Fitting a minibinder to carbon monoxide dehydrogenase

The binder covered a largely hydrophobic surface of carbon monoxide dehydrogenase from Gemmatimonadota, where a strand lay beside helices bearing leucine, isoleucine, valine and methionine, with polar and charged residues around the rim. All structures, and the direction of every change in binding, came from computation and were not checked by measurement.

Target sequence: MAGPAHPTPTSTGAPVRIEEKFTVDAPADDVWAFLTDPERVAAALPGAEITEKLDENTWKGGMGVKVGPLNAVYGGTVAFDLDEDARSAIVHAKGQGKAGMGNADMKMTSRVVSLGPSESEVTVEADLRVTGILAQLGRGMMQHVSKKMFKEFTEVLEKELS

Starting binder, 67 residues: MKYFDIFDPEEQKRANKVVYYNQKIYESYKKGNPDYEALKEYLDFLDEEQREDFLEDLKKFIKKIKQ

The predicted pose of the binder on its target:
Amino acid sequence: MAGPAHPTPTSTGAPVRIEEKFTVDAPADDVWAFLTDPERVAAALPGAEITEKLDENTWKGGMGVKVGPLNAVYGGTVAFDLDEDARSAIVHAKGQGKAGMGNADMKMTSRVVSLGPSESEVTVEADLRVTGILAQLGRGMMQHVSKKMFKEFTEVLEKELS
Amino acid sequence: MKYFDIFDPEEQKRANKVVYYNQKIYESYKKGNPDYEALKEYLDFLDEEQREDFLEDLKKFIKKIKQ
């Protein structure tokens, strides 16, 4: 067997690009504390959960999603690389589904900027790679779903912090 | 674990079709009786990029079951 150290991702399609910017009626430190707490973030994401802390910056968890008649479960890890001074984070998430469901891989960069004593701006940029049945839904549909999940997340975030 | 239904009704129609054809086509090859009609229908449904990716995955599956 030649060359097992292949650097190529398992994804067969182009990544789904996600770019979002929103404001929150809360101080930047409160928003930052929320966004860097994986358990609070998972509680605000539909279908998500954190099951275990693996080390200082790495967590085990999963996500359940309905795909047509199929209940899809993805399990995996999320790792955080934080810059407290800049209030920015790089988040790496990897998930594996059952056979035929495929895998997901996400790299997300987020940043929190204060706009005033009770107002903040959050910028999120992410690349999502999926394989299997999810890839066949198409990039347009996956982007639309991502926007809907993001909207639900931000509504929970605003309710918790304001 | 709870499951979140994040697709609206029109998106669910596409998800249903994707699951239906994947199950139908892969099972037909696994049983040694390929369903070429279903394969043709699904390839017509997919766009060019999706078609290439699906066929690559199917070819790998066929190789695996021949072993």
């Amino acid at each position: 067997m030649a060359g097992p150290a292949h650097p190529t991702p398992t994804s067969t399609g182009a990544p789904v690009r996600i770019e979002e910017k929103f404001t929150v009626d809360a101080p930047a430190d409160d928003v930052w504390a929320f966004l860097t707490d994986p358990e609070r973030v998972a509680a605000a994401l539909p279908g998500a959960e954190i099951t275990e802390k693996l080390d200082e910056n790495t967590w085990k968890g999963g996500m359940g999603v309905k795909v047509g008649p199929l209940n899809a479960v993805y399990g995996g890890t999320v790792a955080f690389d934080l810059d407290e001074d800049a209030r920015s984070a790089i988040v790496h998430a990897k998930g594996q589904g059952k056979a035929g469901m495929g895998n997901a891989d996400m790299k997300m960069t987020s940043r929190v900027v204060s706009l005033g004593p009770s107002e903040s701006e959050v910028t999120v940029e992410a690349d999502l790679r999926v394989t299997g049945i999810l890839a066949q839904l198409g990039r347009g549909m996956m982007q639309h779903v991502s926007k809907k999940m993001f909207k639900e997340f931000t509504e929970v975030l605003e309710k918790e912090l304001s | 674990m709870k499951y979140f239904d994040i697709f609206d009704p029109e998106e669910q129609k596409r998800a249903n079709k994707v699951v239906y054809y994947n199950q139908k086509i892969y099972e037909s090859y696994k049983k040694g009786n390929p369903d070429y009609e279903a394969l043709k229908e699904y390839l017509d449904f997919l766009d060019e990029e999706q078609r290439e990716d699906f066929l690559e995955d199917l070819k790998k599956f066929i190789k695996k079951i021949k072993q």

The binder's opening loop followed the target strand, its F4 forming backbone hydrogen bonds with target G64 and K66. Helix 1 crossed target V67, I133 and L137, while helices 2 and 3 met target Q136. Each round modified the incumbent, the best design so far, and only substitutions that beat it were carried forward.

In round 1, I6->L/D8->G made for an essentially unchanged binder in the prediction. In the loop, leucine kept contact with target V145, while glycine gave up a salt bridge to target K148. That bridge may have been dispensable. The starting design stayed.

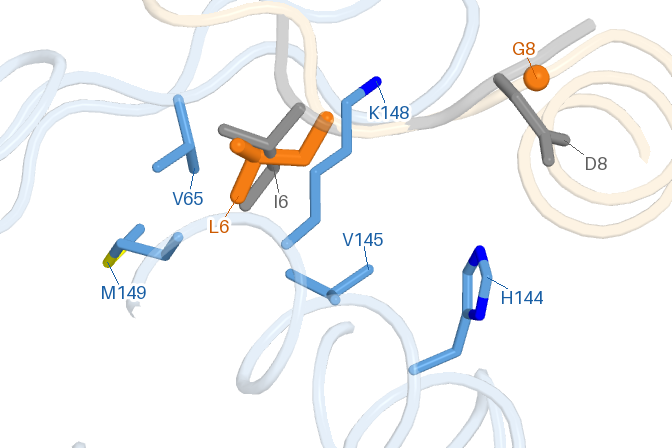
I6->L/D8->G near target V65, V145 and K148, with old side chains gray, new ones orange and target residues blue. Throughout, dashed lines are the polar contacts of just the one model drawn; the discussion ignores those that don't recur across predictions.

In round 2, Y3->H/Y42->P was predicted to hurt binding severely. The binder's Y3 had rested against target G64, N71 and V73, and its Y42 had hydrogen-bonded to target Q136. The variant could not be placed reliably, perhaps because proline disrupted helix 2.

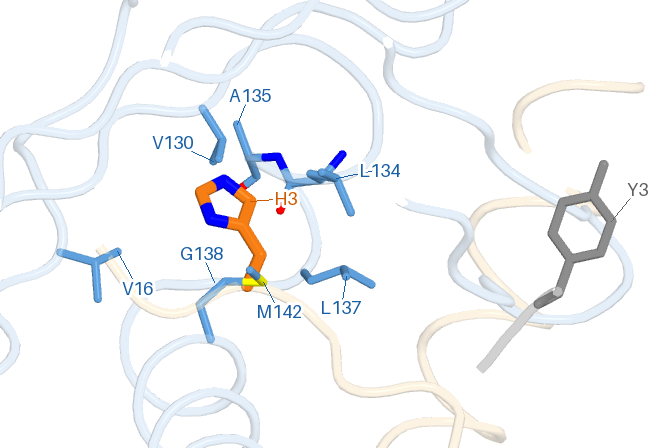
Y3->H, with the variant laid onto the earlier pose, and target L134, L137 and M142.

Round 3 tried N16->L/D57->Q, and the bottom line was improved predicted binding. Leucine in helix 1 settled against target P69, which asparagine had only grazed, plausibly a better match for that nonpolar ring. Glutamine in helix 3 just reached target T131 and G132, and the binder's D53 gained contacts with both. The pair entered the incumbent.

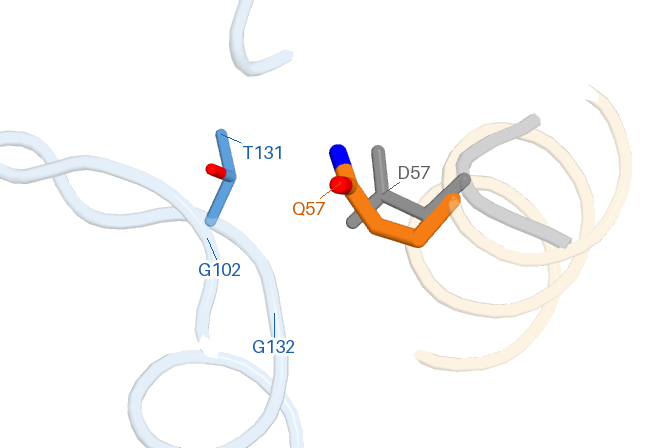
D57->Q near target G102, T131 and G132, with the old binder laid onto the new pose.

In round 4, the E11->K/V18->L variant was computed to bind far less tightly than the incumbent. In helix 1, E11 had hydrogen-bonded to target H144, and V18 had sat against target I133, Q136 and L137. No dependable complex emerged; charge reversal or crowding could have been responsible.

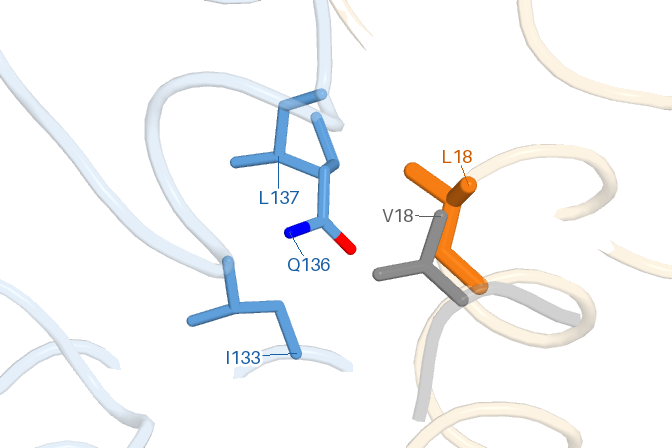
V18->L beside target I133, Q136 and L137.

In round 5, R14->H/F54->N greatly loosened the modelled grip. Arginine in helix 1 had hydrogen-bonded to the backbone of target Q136 and L137, a reach histidine probably lacked. The binder shifted, and asparagine in helix 3 took up those bonds, apparently without making up the loss.

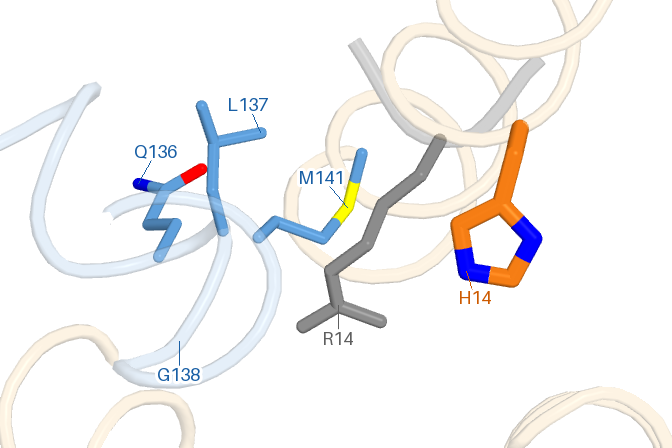
R14->H beside target Q136, L137 and M141.

In round 6, E52->H/F61->L made for a worse predicted binder. Both helix 3 positions had scarcely met the target, so their own contacts explained little. Farther away, the binder's F7 lost target V67, M141 and V145.

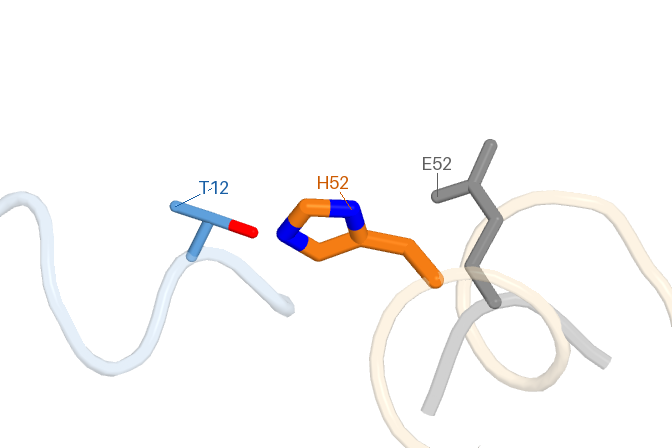
E52->H near target T12.

In round 7, Y3->Q/F7->W/A15->I/F54->S hurt computed binding badly. The binder's F7 had nestled among target V67, L137, M141 and V145, whereas tryptophan found no lasting contact and the binder moved. The larger ring may not have fitted, though four simultaneous substitutions obscured the cause.

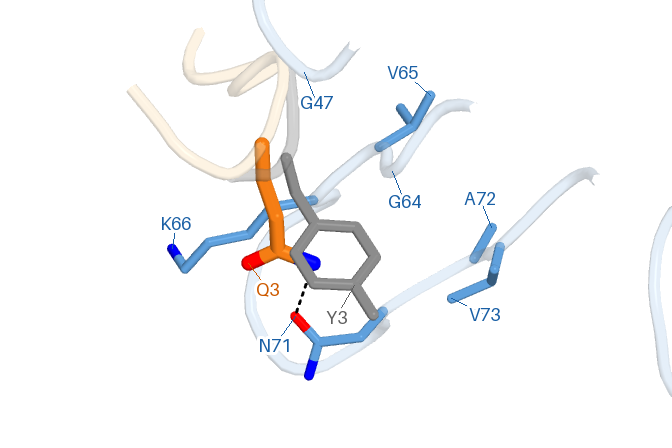
Y3->Q near target G64, K66, N71 and V73.

Round 8 brought V18->R/E49->I, and with it much poorer predicted binding. The variant had no trustworthy placement. Arginine put charge where valine had met target I133 and L137, and isoleucine could not keep helix 3's salt bridge to target R139. Either could have been costly.

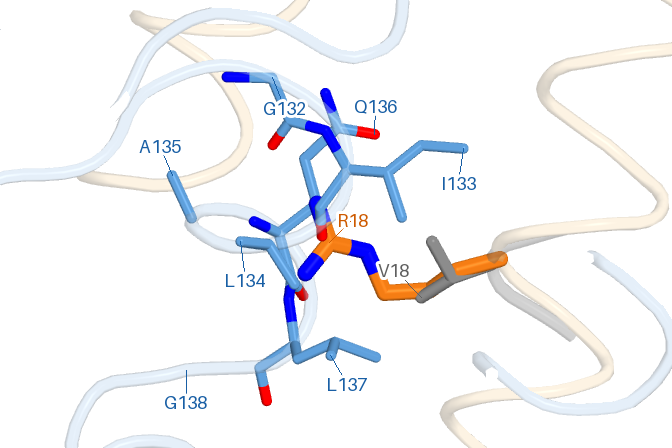
V18->R, with the variant laid onto the earlier pose, near target I133, Q136 and L137.

In round 9, A15->F/V18->I/Y42->F/I65->R gave a modelled complex less tight than the incumbent's. The new F15 reached target M101 and L137, and I18 kept valine's partners. However, the binder's F42 lacked the hydroxyl that had bonded to target Q136, and helix 1 lost target P69. The new arginine made no lasting contact.

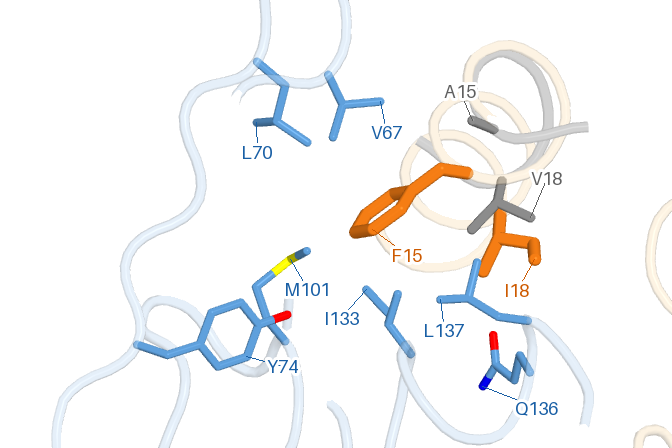
A15->F/V18->I among target V67, M101, I133 and L137.

In round 10, F4->M/F7->W/Q50->L/F54->L loosened the predicted grip. Methionine preserved the loop's backbone bonds to the target strand, but tryptophan again lost the hydrophobic contacts of the binder's F7. In helix 3, L50 added target A135 while L54 only brushed target Q136.

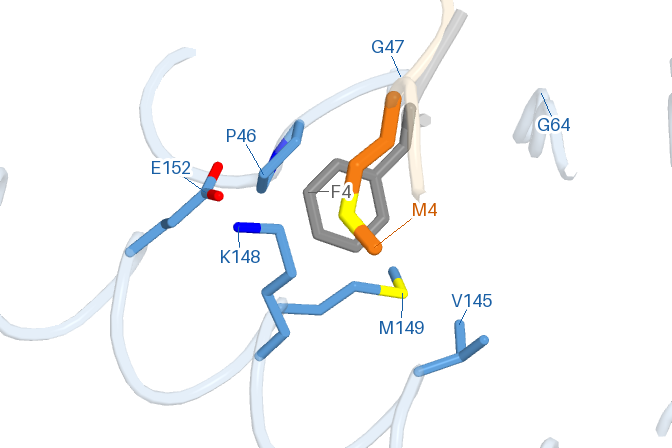
F4->M near target P46, K148, M149 and E152.

In round 11, I6->L/A15->F/Y42->F/Q50->E made for a better predicted binder. The binder shifted, its L6 adding target P46 and M149, and its F15 spanning target V65, I133 and L137. Its E50 added target G138, and its F42 still leaned on target Q136. Fuller hydrophobic packing plausibly helped, although three of these substitutions had already appeared in unsuccessful combinations, so context seemed to matter. All four were kept.

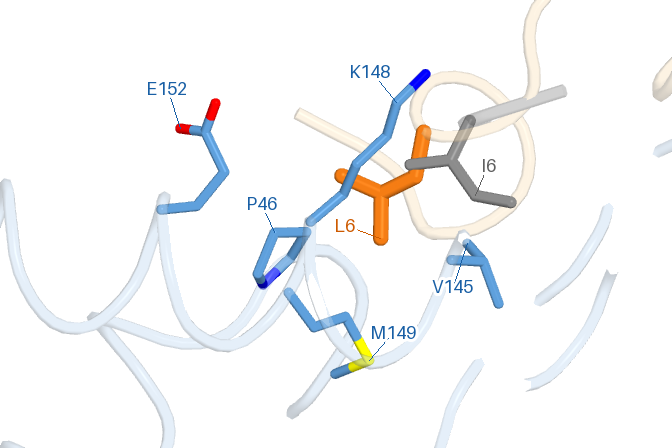
I6->L among target P46, V145, K148 and M149.

In round 12, Y3->K/L6->E/F15->I/D53->N was computed to hurt binding greatly. As the binder moved, its loop traded contacts with target M63, V65, V145 and M149 for salt bridges to target E152 and K148, and its residue 53 lost a hydrogen bond to target Q136. Charge pairs seemed a poor replacement for nonpolar packing.

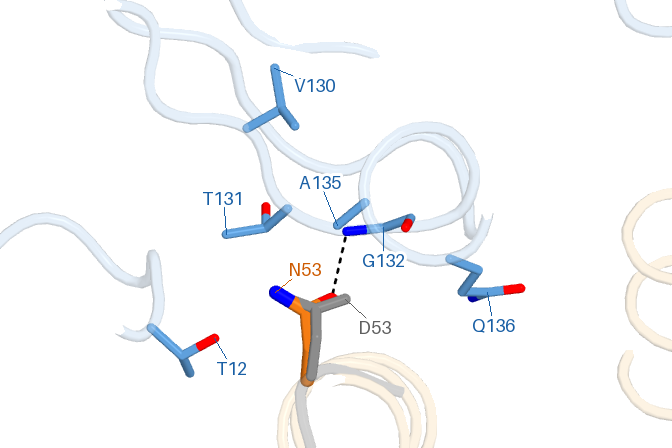
D53->N near target T131, G132 and Q136.

Round 13 tried A38->L/D47->N, and the bottom line was improved computed binding. Neither position, in helix 2 and the following loop, held steady contact with the target before or after. The binder's V19 gained target V67, but the contacts offered no clear explanation. Both substitutions were kept.

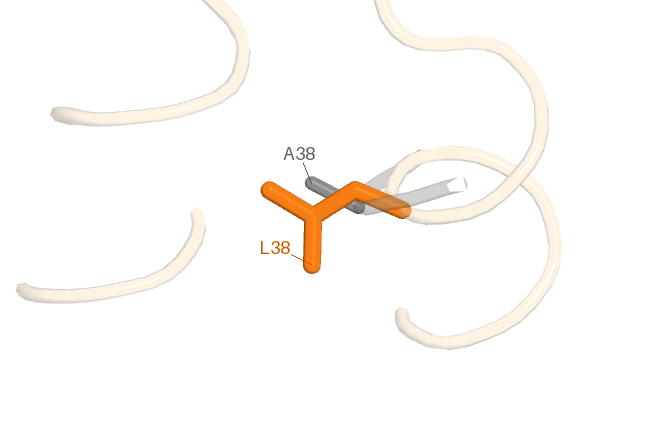
A38->L, with no target residue close enough to draw.

In round 14, the L6->F/E52->V variant was predicted to bind far less tightly than the incumbent. Phenylalanine retained target P46 and the backbone bond to target K148 but lost target V145 and M149, and the binder shifted. Since binder position 52 stayed off the interface, an ill-fitting ring was the likelier cause.

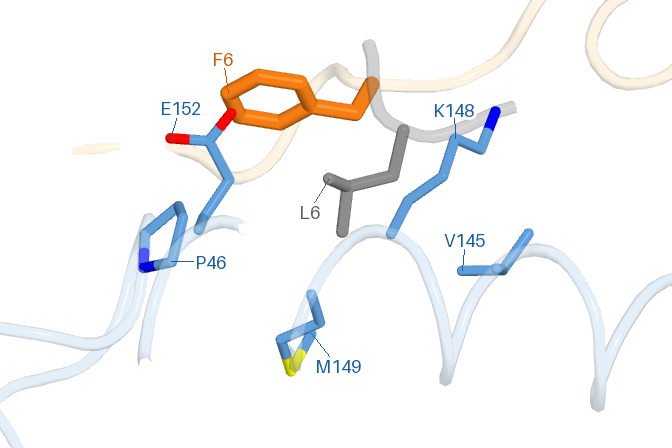
L6->F near target P46, V145 and M149.

In round 15, F15->A/E50->Q sharply loosened the modelled grip. Both restored starting residues. The ring had contacted target V65, V67, I133, L134 and L137, whereas alanine hardly reached the surface. Glutamine still met target Q136, suggesting that the missing ring mattered more.

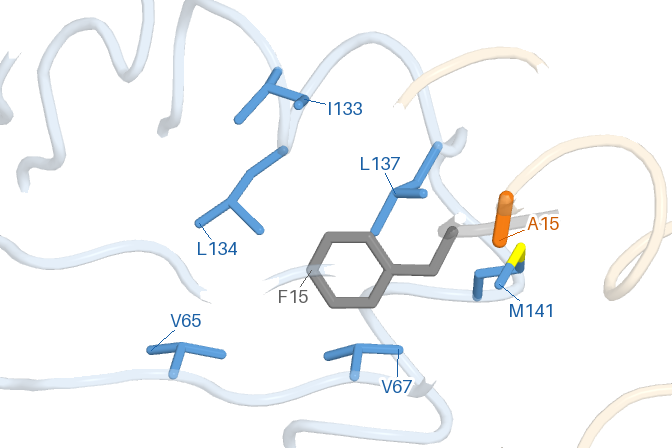
F15->A among target V65, V67, I133 and L137.

In round 16, F4->Y/F15->I made for a worse binder in the prediction. Tyrosine left target V67 for G68 and P69. Isoleucine kept target V67 and L137 but lost V65, I133 and L134, so hydrophobicity without the ring's reach may have been insufficient.

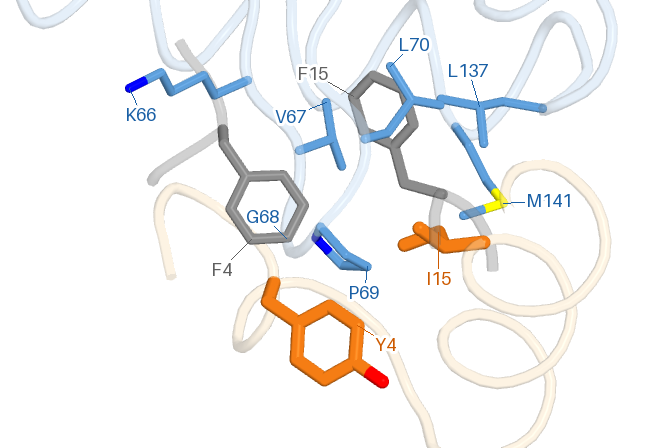
F4->Y/F15->I near target V67, G68, P69 and L137.

Round 17 tried L6->R/E50->I, with far poorer predicted binding. No reliable arrangement was found. Arginine brought charge where leucine had met target P46, V145 and M149, while isoleucine removed a polar side chain beside target Q136; their effects could not be separated.

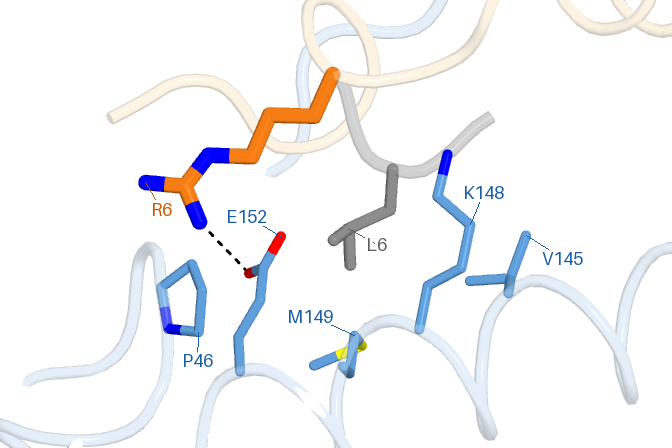
L6->R near target P46, V145, K148 and M149.

The best design overall came from round 13. It carried I6->L/A15->F/N16->L/A38->L/Y42->F/D47->N/Q50->E/D57->Q and was predicted to bind far better than the start.

Final sequence: MKYFDLFDPEEQKRFLKVVYYNQKIYESYKKGNPDYELLKEFLDFLNEEEREDFLEQLKKFIKKIKQ

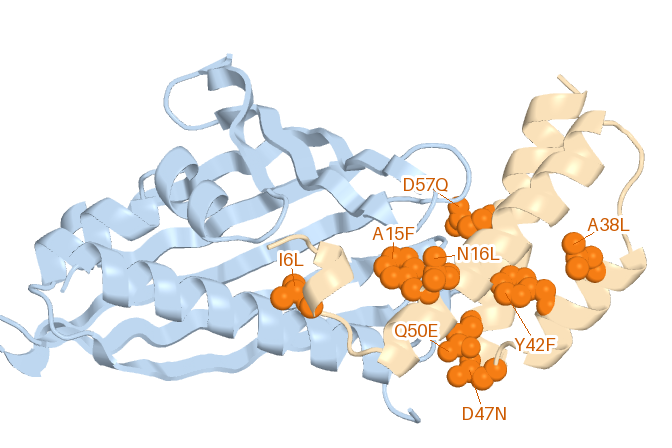
The whole final complex, with the target pale blue, the binder pale orange and side chains that differ from the start as orange spheres.

The predictions favored a closely fitted hydrophobic center on the binder: leucine at 6 and phenylalanine at 7 against target V145 and its neighboring methionines, phenylalanine at 15 between the target's strand and helix, and L16, V18 and V19 alongside. Around it, the favored designs kept polar partners, with binder E11 at target H144, binder R14 at the backbone of target Q136 and L137, binder E49 at target R139, and binder E50 and D53 near target Q136. Because substitutions always came in groups, these preferences remained inferences. The predictions disfavored combinations that put charge at binder positions 6 or 18, larger rings at 6 or 7, a smaller side chain in place of F15, or proline in helix 2, and those that stripped away the polar partners at the rim.